A methionine sat at the center of this site on the Helicobacter chaperone ClpB, a nonpolar side chain on a helical surface crowded with arginines and lysines. Facing it was an antibody Fv, altered by one or two swaps at a time. Every complex here was modeled, and every binding outcome was a prediction from those models rather than a measurement.

The target sequence: MNYGLVMELQMIKVIFLEEQAKNAKRISQLDKAIRLCVSQEDAKGAKATRMEQAEYLKWDNLCNRMLMILNRKIRRLGEKDNG

The starting Fv: VH: QVQLPESGPRLVKPSETLSLTCSVSGESVSSDDYNWTWIRQHPGKGLEWIGNIYSTGRTQYSPSLKTRLTISIDTSKNQFYLRLNSATAADTAVYYCARVGLDEDDDDFASMIMDVWGQGTTVTVSS VL: DIVMTQSPLSLPVTPGEPASISCRSSQSLLLDPDNNFLDWYLQKPGQSPQLLIYLAYSRASGVPDRFSGSGSGTYFTLKISRVEAEDVGVYYCMQTYQYPYTFGQGTKVEIK

Predicted complex (target, then binder):
């Protein structure tokens, strides 16, 4: 029975879900900041803000991949227990 | 045997809302194993990713469409949806829905792929 | 956004001959030394796109071994060792390194 391992994986999954929520907030804040820079014709500020946002967009994609891997691993551990 | 037929009006007037449905069979839209995506193809042009909806209901949208775009899911009907407000002629395209999953043979790889696509539905935005 | 640039945009071929399509990204698609987040799709006439190659090198299920991918970082190549008539269509590279996911412009492969 892999109950303890499944619970550990579920706890790790919660961490990535919380990261995705933080990413969504930060990406949205940076969208607004980019629009402000554009409206003020601040090209350097817009570029710097887009570079910052790109790191969150990369991290968000990685979080999604990790969540999918964790979900599959938890499901496959449940299938082994049924066998 | 997973199928993702797209449906919706083929003609949309400018300024109105473009609304499409992806009906999923052979898999649950709420499955934690998959994400769901919309992609479009403009006449004589290439493919454009529109956005995803995650198994959690969270969305990620193309920045060029984000202010007009809503992707949503209805688990009771096993469908997910595209709504694009304030349509213009530039939104004329073939629209595809697709399933995003991991390669079934690889546990250790972050190999996210669009493994099942719908057949596509053409939407024309015109007076 | 990561810009994906394909070359050539049109590729007339003779059956039995090799073909090669290149794809450049405006920034590196490497996550680690071995994993490039670059996929290749084929859209045959009148059909939806279908996956050919994922993570730059891996053939999707059912894809013949005449298709191979190579390259790393910012420059990638899809090769068809011997083109067959069924290989006609539009080939797209796509990055899944970061949102938004972006495609190349497409390469139309057609029989001379």
């Amino acid at each position: 029975m892999n109950y303890g391992l499944v619970m550990e994986l579920q706890m790790i999954k919660v961490i990535f879900l919380e990261e995705q929520a933080k990413n969504a907030k930060r990406i949205s804040q940076l969208d607004k900041a980019i629009r402000l820079c554009v409206s003020q014709e601040d090209a350097k500020g817009a570029k710097a803000t887009r570079m910052e946002q790109a790191e969150y967009l990369k991290w968000d994609n990685l979080c999604n991949r990790m969540l999918m891997i964790l979900n599959r691993k938890i499901r496959r551990l449940g299938e082994k227990d049924n066998g | 045997q997973v199928q993702l037929p797209e449906s919706g009006p083929r003609l949309v007037k400018p300024s109105e809302t473009l609304s499409l449905t992806c009906s999923v069979s052979g898999e649950s839209v709420s499955s934690d194993d998959y994400n769901w995506t919309w992609i479009r193809q403009h006449p004589g042009k290439g493919l454009e990713w529109i956005g995803n909806i995650y198994s959690t209901g969270r969305t990620q949208y193309s920045p060029s469409l984000k202010t007009r775009l809503t992707i949503s899911i209805d688990t009771s009907k096993n469908q997910f949806y595209l709504r694009l407000n304030s349509a213009t002629a530039a939104d004329t395209a073939v629209y595809y829905c697709a399933r995003v999953g991991l390669d079934e043979d690889d546990d250790d790889f972050a190999s996210m792929i669009m493994d099942v696509w719908g057949q596509g539905t053409t939407v024309t935005v015109s007076s | 956004d990561i810009v994906m640039t394909q070359s050539p945009l049109s590729l007339p071929v003779t059956p039995g001959e090799p073909a090669s399509i290149s794809c450049r990204s405006s920034q590196s698609l490497l996550l680690d030394p071995d994993n490039n987040f670059l996929d290749w799709y084929l859209q045959k006439p009148g059909q939806s796109p279908q996956l050919l190659i994922y993570l730059a090198y891996s053939r999707a299920s059912g894809v013949p071994d005449r298709f191979s991918g190579s390259g790393s970082g910012t420059y990638f190549t899809l090769k068809i060792s011997r083109v067959e008539a069924e290989d006609v269509g539009v080939y797209y590279c796509m990055q899944t390194y970061q949102y938004p996911y972006t495609f190349g412009q497409g390469t139309k492969v057609e029989i001379k």

Binder residues carry H: for the heavy chain or L: for the light chain, numbered sequentially along each, and target residues have no prefix.

At the outset, H:Leu102 and H:Met112 rested against that methionine, Met68. Acidic residues in CDR-H3 reached toward Arg72 and Arg76, CDR-H2 faced Asp60 and Asn64, and CDR-L3 gathered around Lys58 and Asn61. Each step was built on the best design so far, the current lead, and judged against it.

## Step 1: A ring in CDR-H2

H:Gln60→Phe was strongly disfavored by the calculation. The glutamine had only grazed Ile27, Leu57 and Asp60, and with phenylalanine the complex could not be modeled reliably. A rigid ring may have been too bulky here, but there was no dependable structure to check.

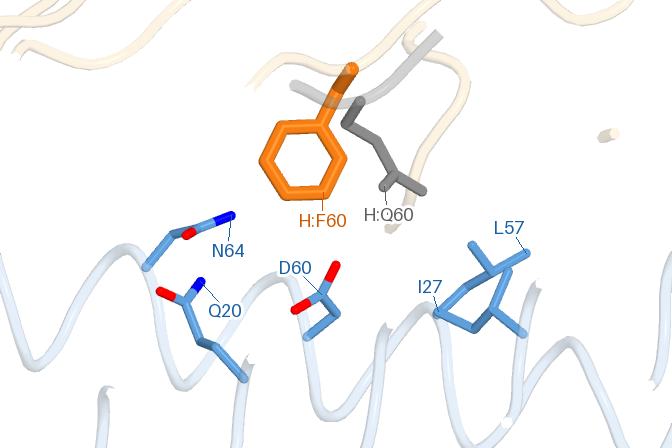
H:Gln60→Phe near Ile27, Leu57 and Asp60, with the old side chain in gray, the new one in orange and target residues in blue. These views use one predicted model apiece and draw its polar contacts as dashes; a bond that most other predictions lack is treated as absent in the text.

## Step 2: Two leucines

With H:Leu102→Gly and L:Leu31→Ser, the Fv was predicted to bind more weakly. The CDR-H3 leucine had covered Met68, Ile69 and Arg72, whereas glycine offered only a backbone hydrogen bond to Arg72. In CDR-L1, serine hardly reached Leu62, where leucine had rested. Polar contacts shifted elsewhere, apparently without making up for the lost nonpolar surface.

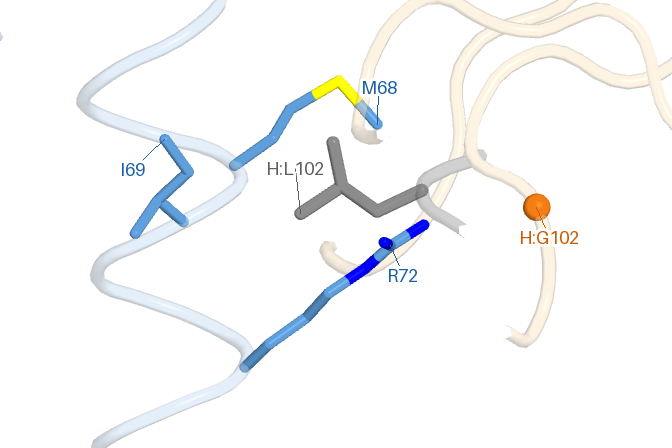
H:Leu102→Gly beside Met68, Ile69 and Arg72.

## Step 3: Phenylalanines in CDR-H3

The calculation was indifferent to H:Leu102→Phe paired with H:Met112→Phe, so the current lead stayed. Each ring inherited its predecessor's partners: Met68, Ile69 and Arg72 for the first, Arg65 and Met68 for the second. The patch seemed to accept either kind of hydrophobic cover.

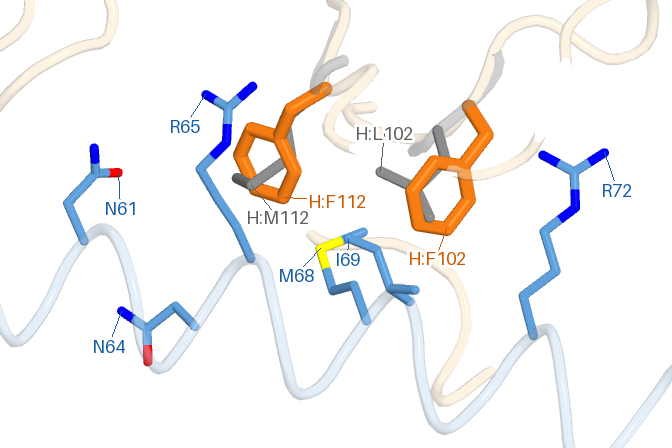
H:Leu102→Phe and H:Met112→Phe with Arg65, Met68, Ile69 and Arg72.

## Step 4: A glutamate and a tyrosine

H:Ser111→Glu and L:Thr96→Tyr were disfavored together. The CDR-H3 glutamate turned a faint contact with Arg65 into a salt bridge. In CDR-L3, however, tyrosine gave up threonine's hydrogen bonds to that arginine, keeping only the backbone bond to Asn61. The new charge pair may have been a poor trade.

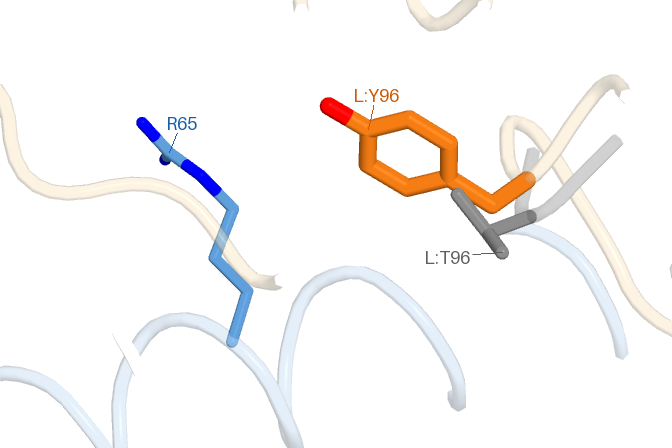
L:Thr96→Tyr next to Arg65.

## Step 5: A glutamine and a proline

Next came H:Met112→Gln with L:Phe37→Pro, and predicted binding weakened. Glutamine stayed against Arg65 and Met68 and added hydrogen bonds to Asn61 and Asn64, but proline in CDR-L1 lost most of the ring's contact with Arg65. Either that loss or a polar group beside Met68 could have been responsible.

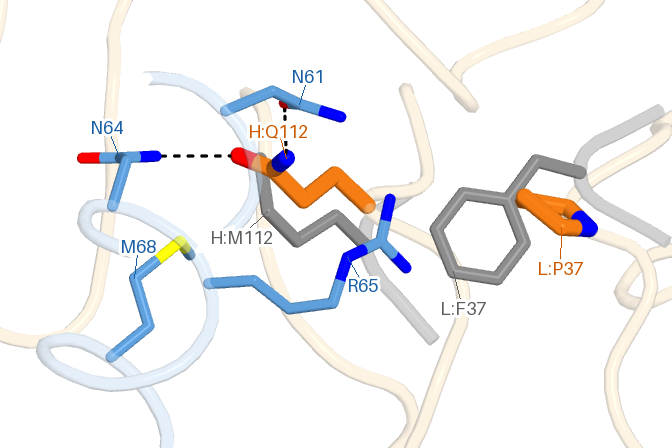
H:Met112→Gln and L:Phe37→Pro among Asn61, Asn64, Arg65 and Met68.

## Step 6: A hydroxyl in CDR-H2

H:Tyr54→Phe was favored by the calculation, and this design became the current lead. The ring still lay against Asn64, although the hydrogen bond to Asp60 was gone. A hydroxyl must shed water to enter an interface, and perhaps this bond had not repaid that cost.

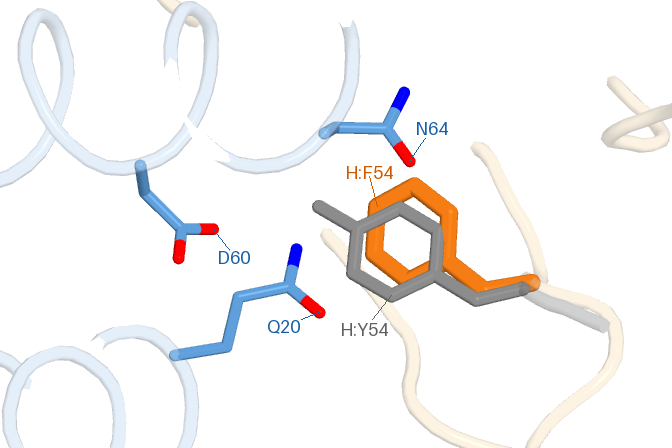
H:Tyr54→Phe near Gln20, Asp60 and Asn64.

## Step 7: One larger, one smaller

Combining H:Leu102→Trp with L:Tyr101→Leu gave a design predicted to bind far more weakly. Tryptophan kept Arg72 but left Met68 and Ile69, perhaps too large to sit where leucine and phenylalanine had. In CDR-L3, leucine lost tyrosine's packing and hydrogen bond with Asn61 and found no stable partner. The two losses could not be weighed separately.

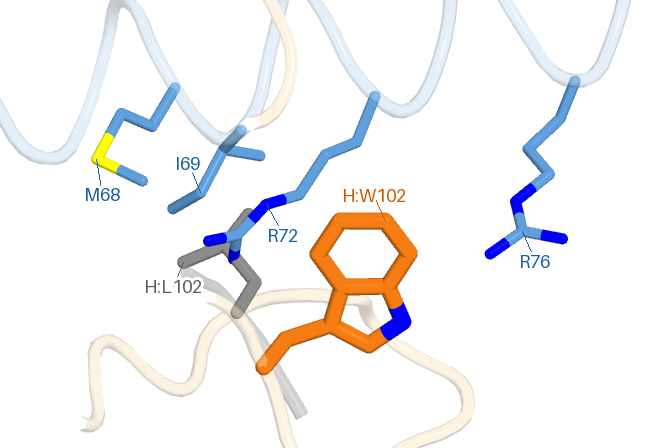
H:Leu102→Trp with Met68, Ile69, Arg72 and Arg76.

## Step 8: Moving a glycine

The calculation strongly disfavored H:Gly101→Leu with H:Glu104→Gly. Leucine lost glycine's slight contact with Met68, and removing the glutamate exchanged salt bridges to Arg75 and Arg76 for a backbone bond to Arg72. CDR-H1 also lost contacts with Asn64, Asn71 and Arg75. Glycine permits unusual backbone angles, so moving it may have reshaped CDR-H3 and shifted the Fv.

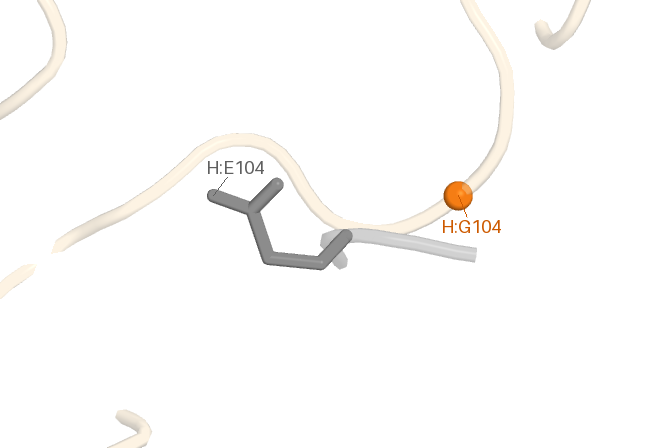
H:Glu104→Gly, with the old binder laid onto the new pose and no target residue near enough to draw.

## Step 9: The third loops

H:Asp107→Tyr and L:Tyr99→Asn were heavily disfavored as a pair. The aspartate had formed a salt bridge with Arg76, while the light-chain tyrosine had spread across Leu57, Asp60 and Asn61. The variant yielded no trustworthy pose, leaving both its contacts and the responsible swap unknown.

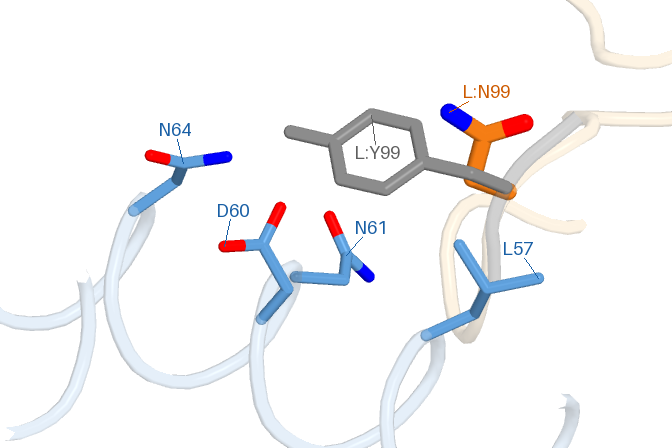
L:Tyr99→Asn near Leu57, Asp60, Asn61 and Asn64.

## Step 10: A longer acid

H:Asp107→Glu left predicted binding about the same and was not kept. The salt bridge to Arg76 gave way to glancing contacts with Arg72, Lys73 and Arg76. That particular bridge seemed dispensable, at least while a negative charge stayed nearby.

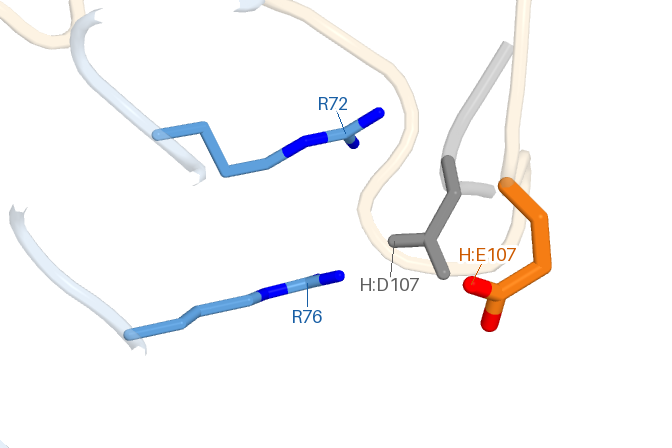
H:Asp107→Glu beside Arg72 and Arg76.

## Step 11: An acid and an amide

Much weaker binding was predicted for H:Asp106→Glu with L:Tyr99→Asn, so the current lead stayed. The aspartate had held Arg72 through a backbone hydrogen bond, and the tyrosine had covered Leu57, Asp60 and Asn61. Again the variant could not be placed with confidence. The swap shared with step 9 cast suspicion on losing the tyrosine, though neither step isolated it.

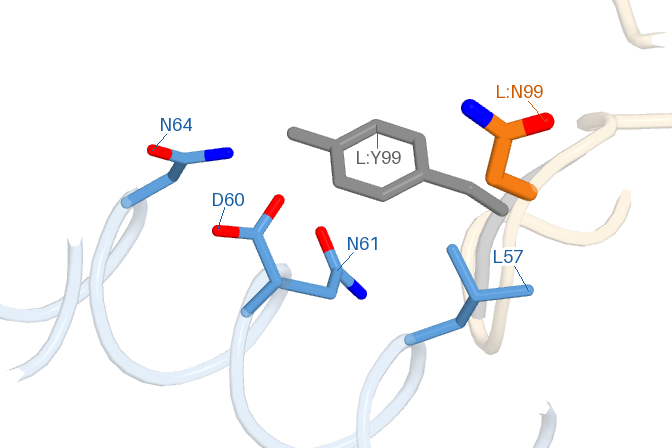
L:Tyr99→Asn with Leu57, Asp60, Asn61 and Asn64.

## Step 12: An arginine and a valine

With H:Arg58→Tyr and H:Val100→Ile, the Fv was predicted to bind more tightly, and both swaps were carried forward. In CDR-H2, arginine's salt bridge to Asp60 became a hydrogen bond, and the new ring settled against Gln20, Ala24 and Asp60. Isoleucine in CDR-H3 merely brushed Met68, as valine had, while L:Tyr99 gained a hydrogen bond to Asn64. Broader packing was a plausible explanation, but the credit belonged to the pair.

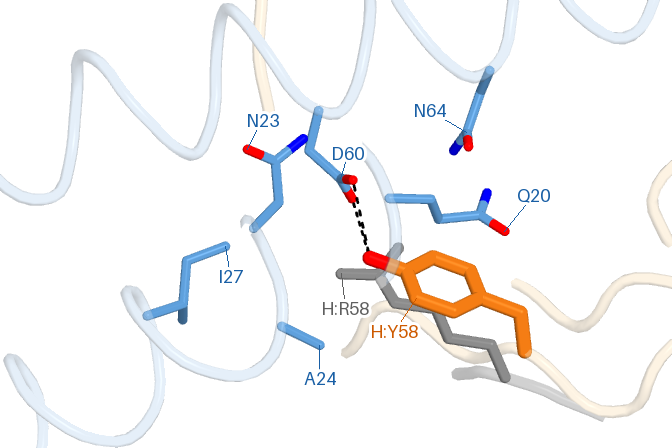
H:Arg58→Tyr near Gln20, Ala24 and Asp60.

## Step 13: Two heavy-chain amides

H:Asn35→His with H:Gln60→Ile was favored by the calculation and became the current lead. Histidine in CDR-H1 pressed against Met68, which asparagine had scarcely reached. Isoleucine gave up the hydrogen bond that glutamine by then made to Asp60, and lightly touched Ile27, Leu57 and Asp60. Fuller cover of Met68 may have helped, as may a nonpolar side chain smaller than the phenylalanine of step 1.

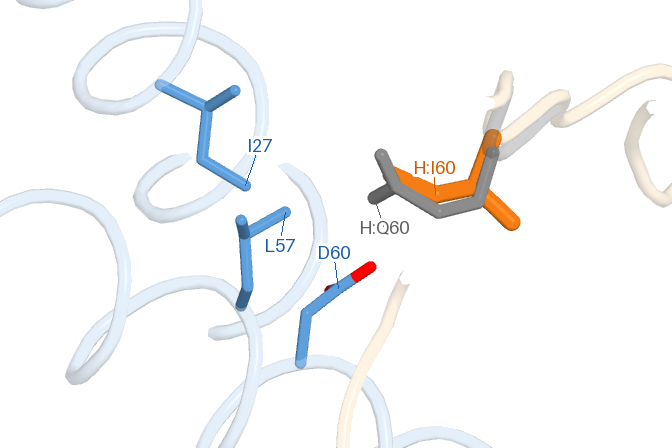
H:Gln60→Ile beside Ile27, Leu57 and Asp60.

## Step 14: A ring and a charge

H:Met112→Tyr together with L:Tyr99→Arg sharply weakened predicted binding. The heavy-chain tyrosine preserved methionine's contacts with Arg65 and Met68. Arginine formed a salt bridge with Asp60, but lost the packing across Leu57, Asp60 and Asn61 and the hydrogen bond to Asn64. The contacts pointed toward the light-chain swap, without clearing its partner.

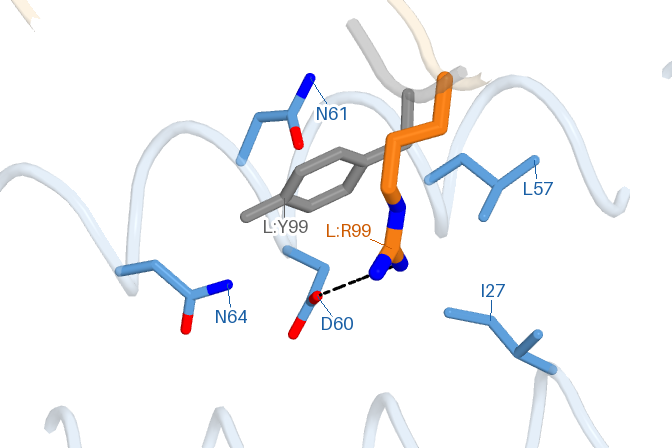
L:Tyr99→Arg among Leu57, Asp60, Asn61 and Asn64.

## Step 15: Two acids in CDR-H3

H:Glu104→Asp and H:Asp107→Asn made no clear difference to the prediction and were set aside. Both positions lost their salt bridges to Arg76, and H:Asp106 lost its backbone bond to Arg72. Such pairings may have been worth little because water competes well for exposed charges.

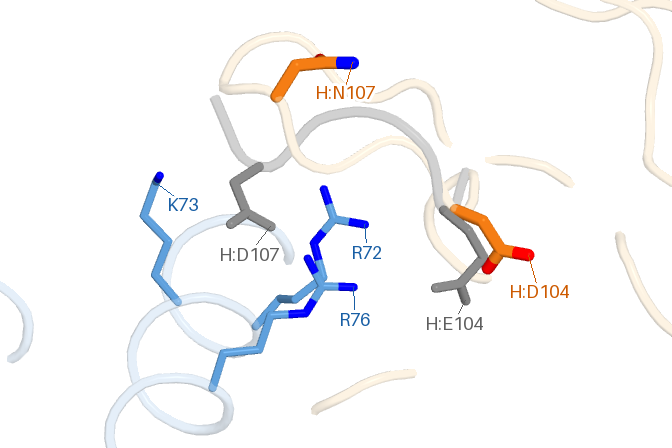
H:Glu104→Asp and H:Asp107→Asn near Arg72, Lys73 and Arg76.

## Step 16: A hydroxyl in CDR-L3

L:Tyr99→Phe, made alone, was disfavored by the calculation. The ring still covered Leu57, Asp60 and Asn61, but the hydrogen bond to Asn64 disappeared. This hydroxyl appeared to earn its place, unlike the one removed in step 6. The same chemical change had opposite results in different surroundings.

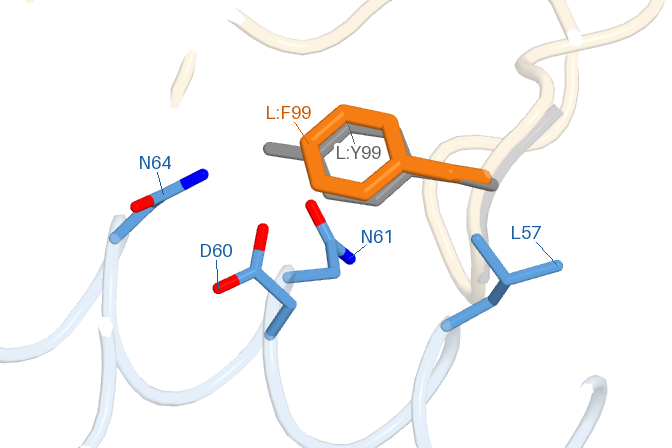
L:Tyr99→Phe with Leu57, Asp60, Asn61 and Asn64.

## Step 17: A shorter branch in CDR-L1

For L:Leu31→Val, predicted binding held roughly level, and the leucine stayed. Valine no longer rested on Leu62 and only skimmed Arg65. The Leu62 contact therefore seemed minor, hinting that the heavy-chain glycine had been the costlier swap in step 2.

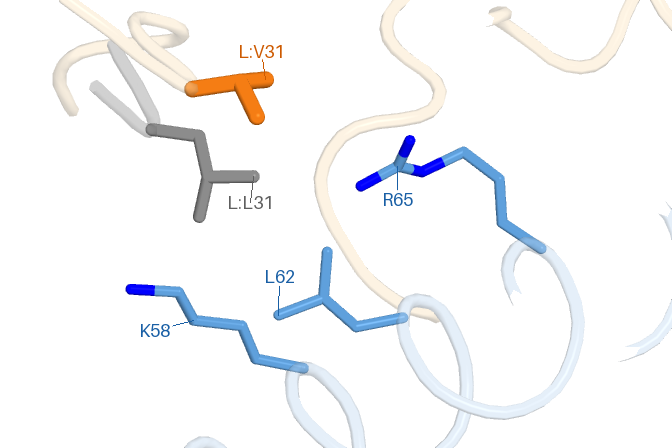
L:Leu31→Val near Lys58, Leu62 and Arg65.

## Step 18: A leucine among the acids

H:Asp106→Leu was neither favored nor disfavored, leaving the current lead in place. The backbone hydrogen bond to Arg72 survived the change of side chain. Nearby, H:Asp107 switched its salt bridge from Arg76 to Lys73, which H:Asp108 released, suggesting a loop with several comparable arrangements.

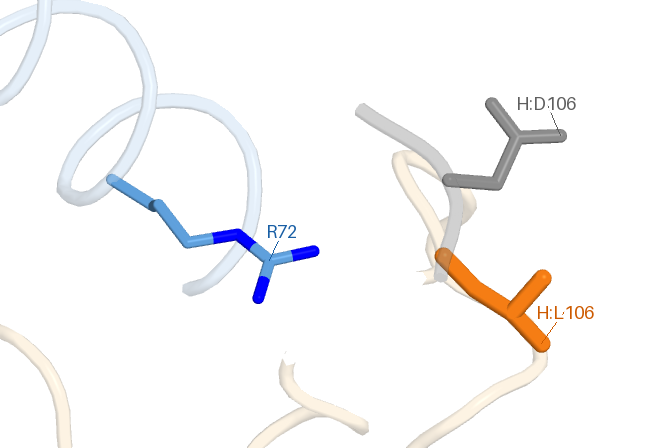
H:Asp106→Leu beside Arg72.

## What the predictions favored

The best design overall emerged from step 13, carrying H:Asn35→His, H:Tyr54→Phe, H:Arg58→Tyr, H:Gln60→Ile and H:Val100→Ile. It was predicted to bind far more tightly than the starting Fv, and its interface was modeled with confidence.

Its sequence: VH: QVQLPESGPRLVKPSETLSLTCSVSGESVSSDDYHWTWIRQHPGKGLEWIGNIFSTGYTIYSPSLKTRLTISIDTSKNQFYLRLNSATAADTAVYYCARIGLDEDDDDFASMIMDVWGQGTTVTVSS VL: DIVMTQSPLSLPVTPGEPASISCRSSQSLLLDPDNNFLDWYLQKPGQSPQLLIYLAYSRASGVPDRFSGSGSGTYFTLKISRVEAEDVGVYYCMQTYQYPYTFGQGTKVEIK

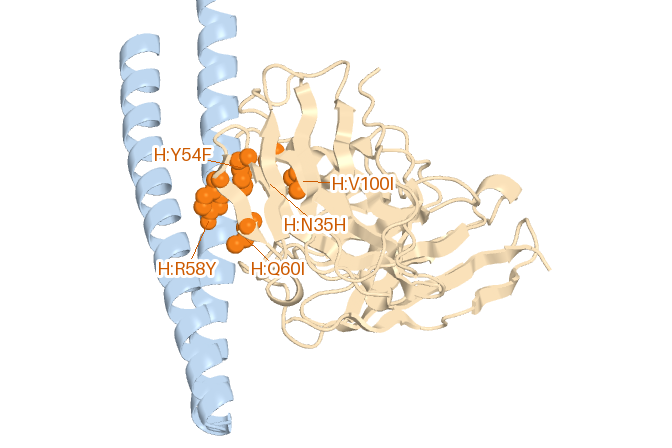
The whole final complex, with the target in pale blue, the binder in pale orange and the side chains changed from the start as orange spheres.

At the center, the predictions favored close cover of Met68, supplied by H:Leu102, H:Met112 and H:His35. Phenylalanines at H:102 and H:112 did about as well, while designs with glycine or tryptophan at H:102 fell behind, each alongside another swap. In CDR-H2, the favored arrangement had phenylalanine at H:54 against Asn64, tyrosine at H:58 spanning Gln20, Ala24 and Asp60, and isoleucine rather than phenylalanine at H:60.

On the light chain, the calculation preferred tyrosine at L:99, with its ring over Leu57, Asp60 and Asn61 and its hydroxyl reaching Asn64. Every design that replaced it was disfavored. So were the pairs that disturbed L:Phe37, L:Thr96 or L:Tyr101 around Asn61 and Arg65.

The basic patch of Arg72, Lys73 and Arg76 accepted an acidic CDR-H3 in several arrangements, though the design that moved a glycine within that loop fared badly. Overall, the predictions favored snug hydrophobic and aromatic packing with a few well-placed hydrogen bonds, and argued against giving up either for another salt bridge.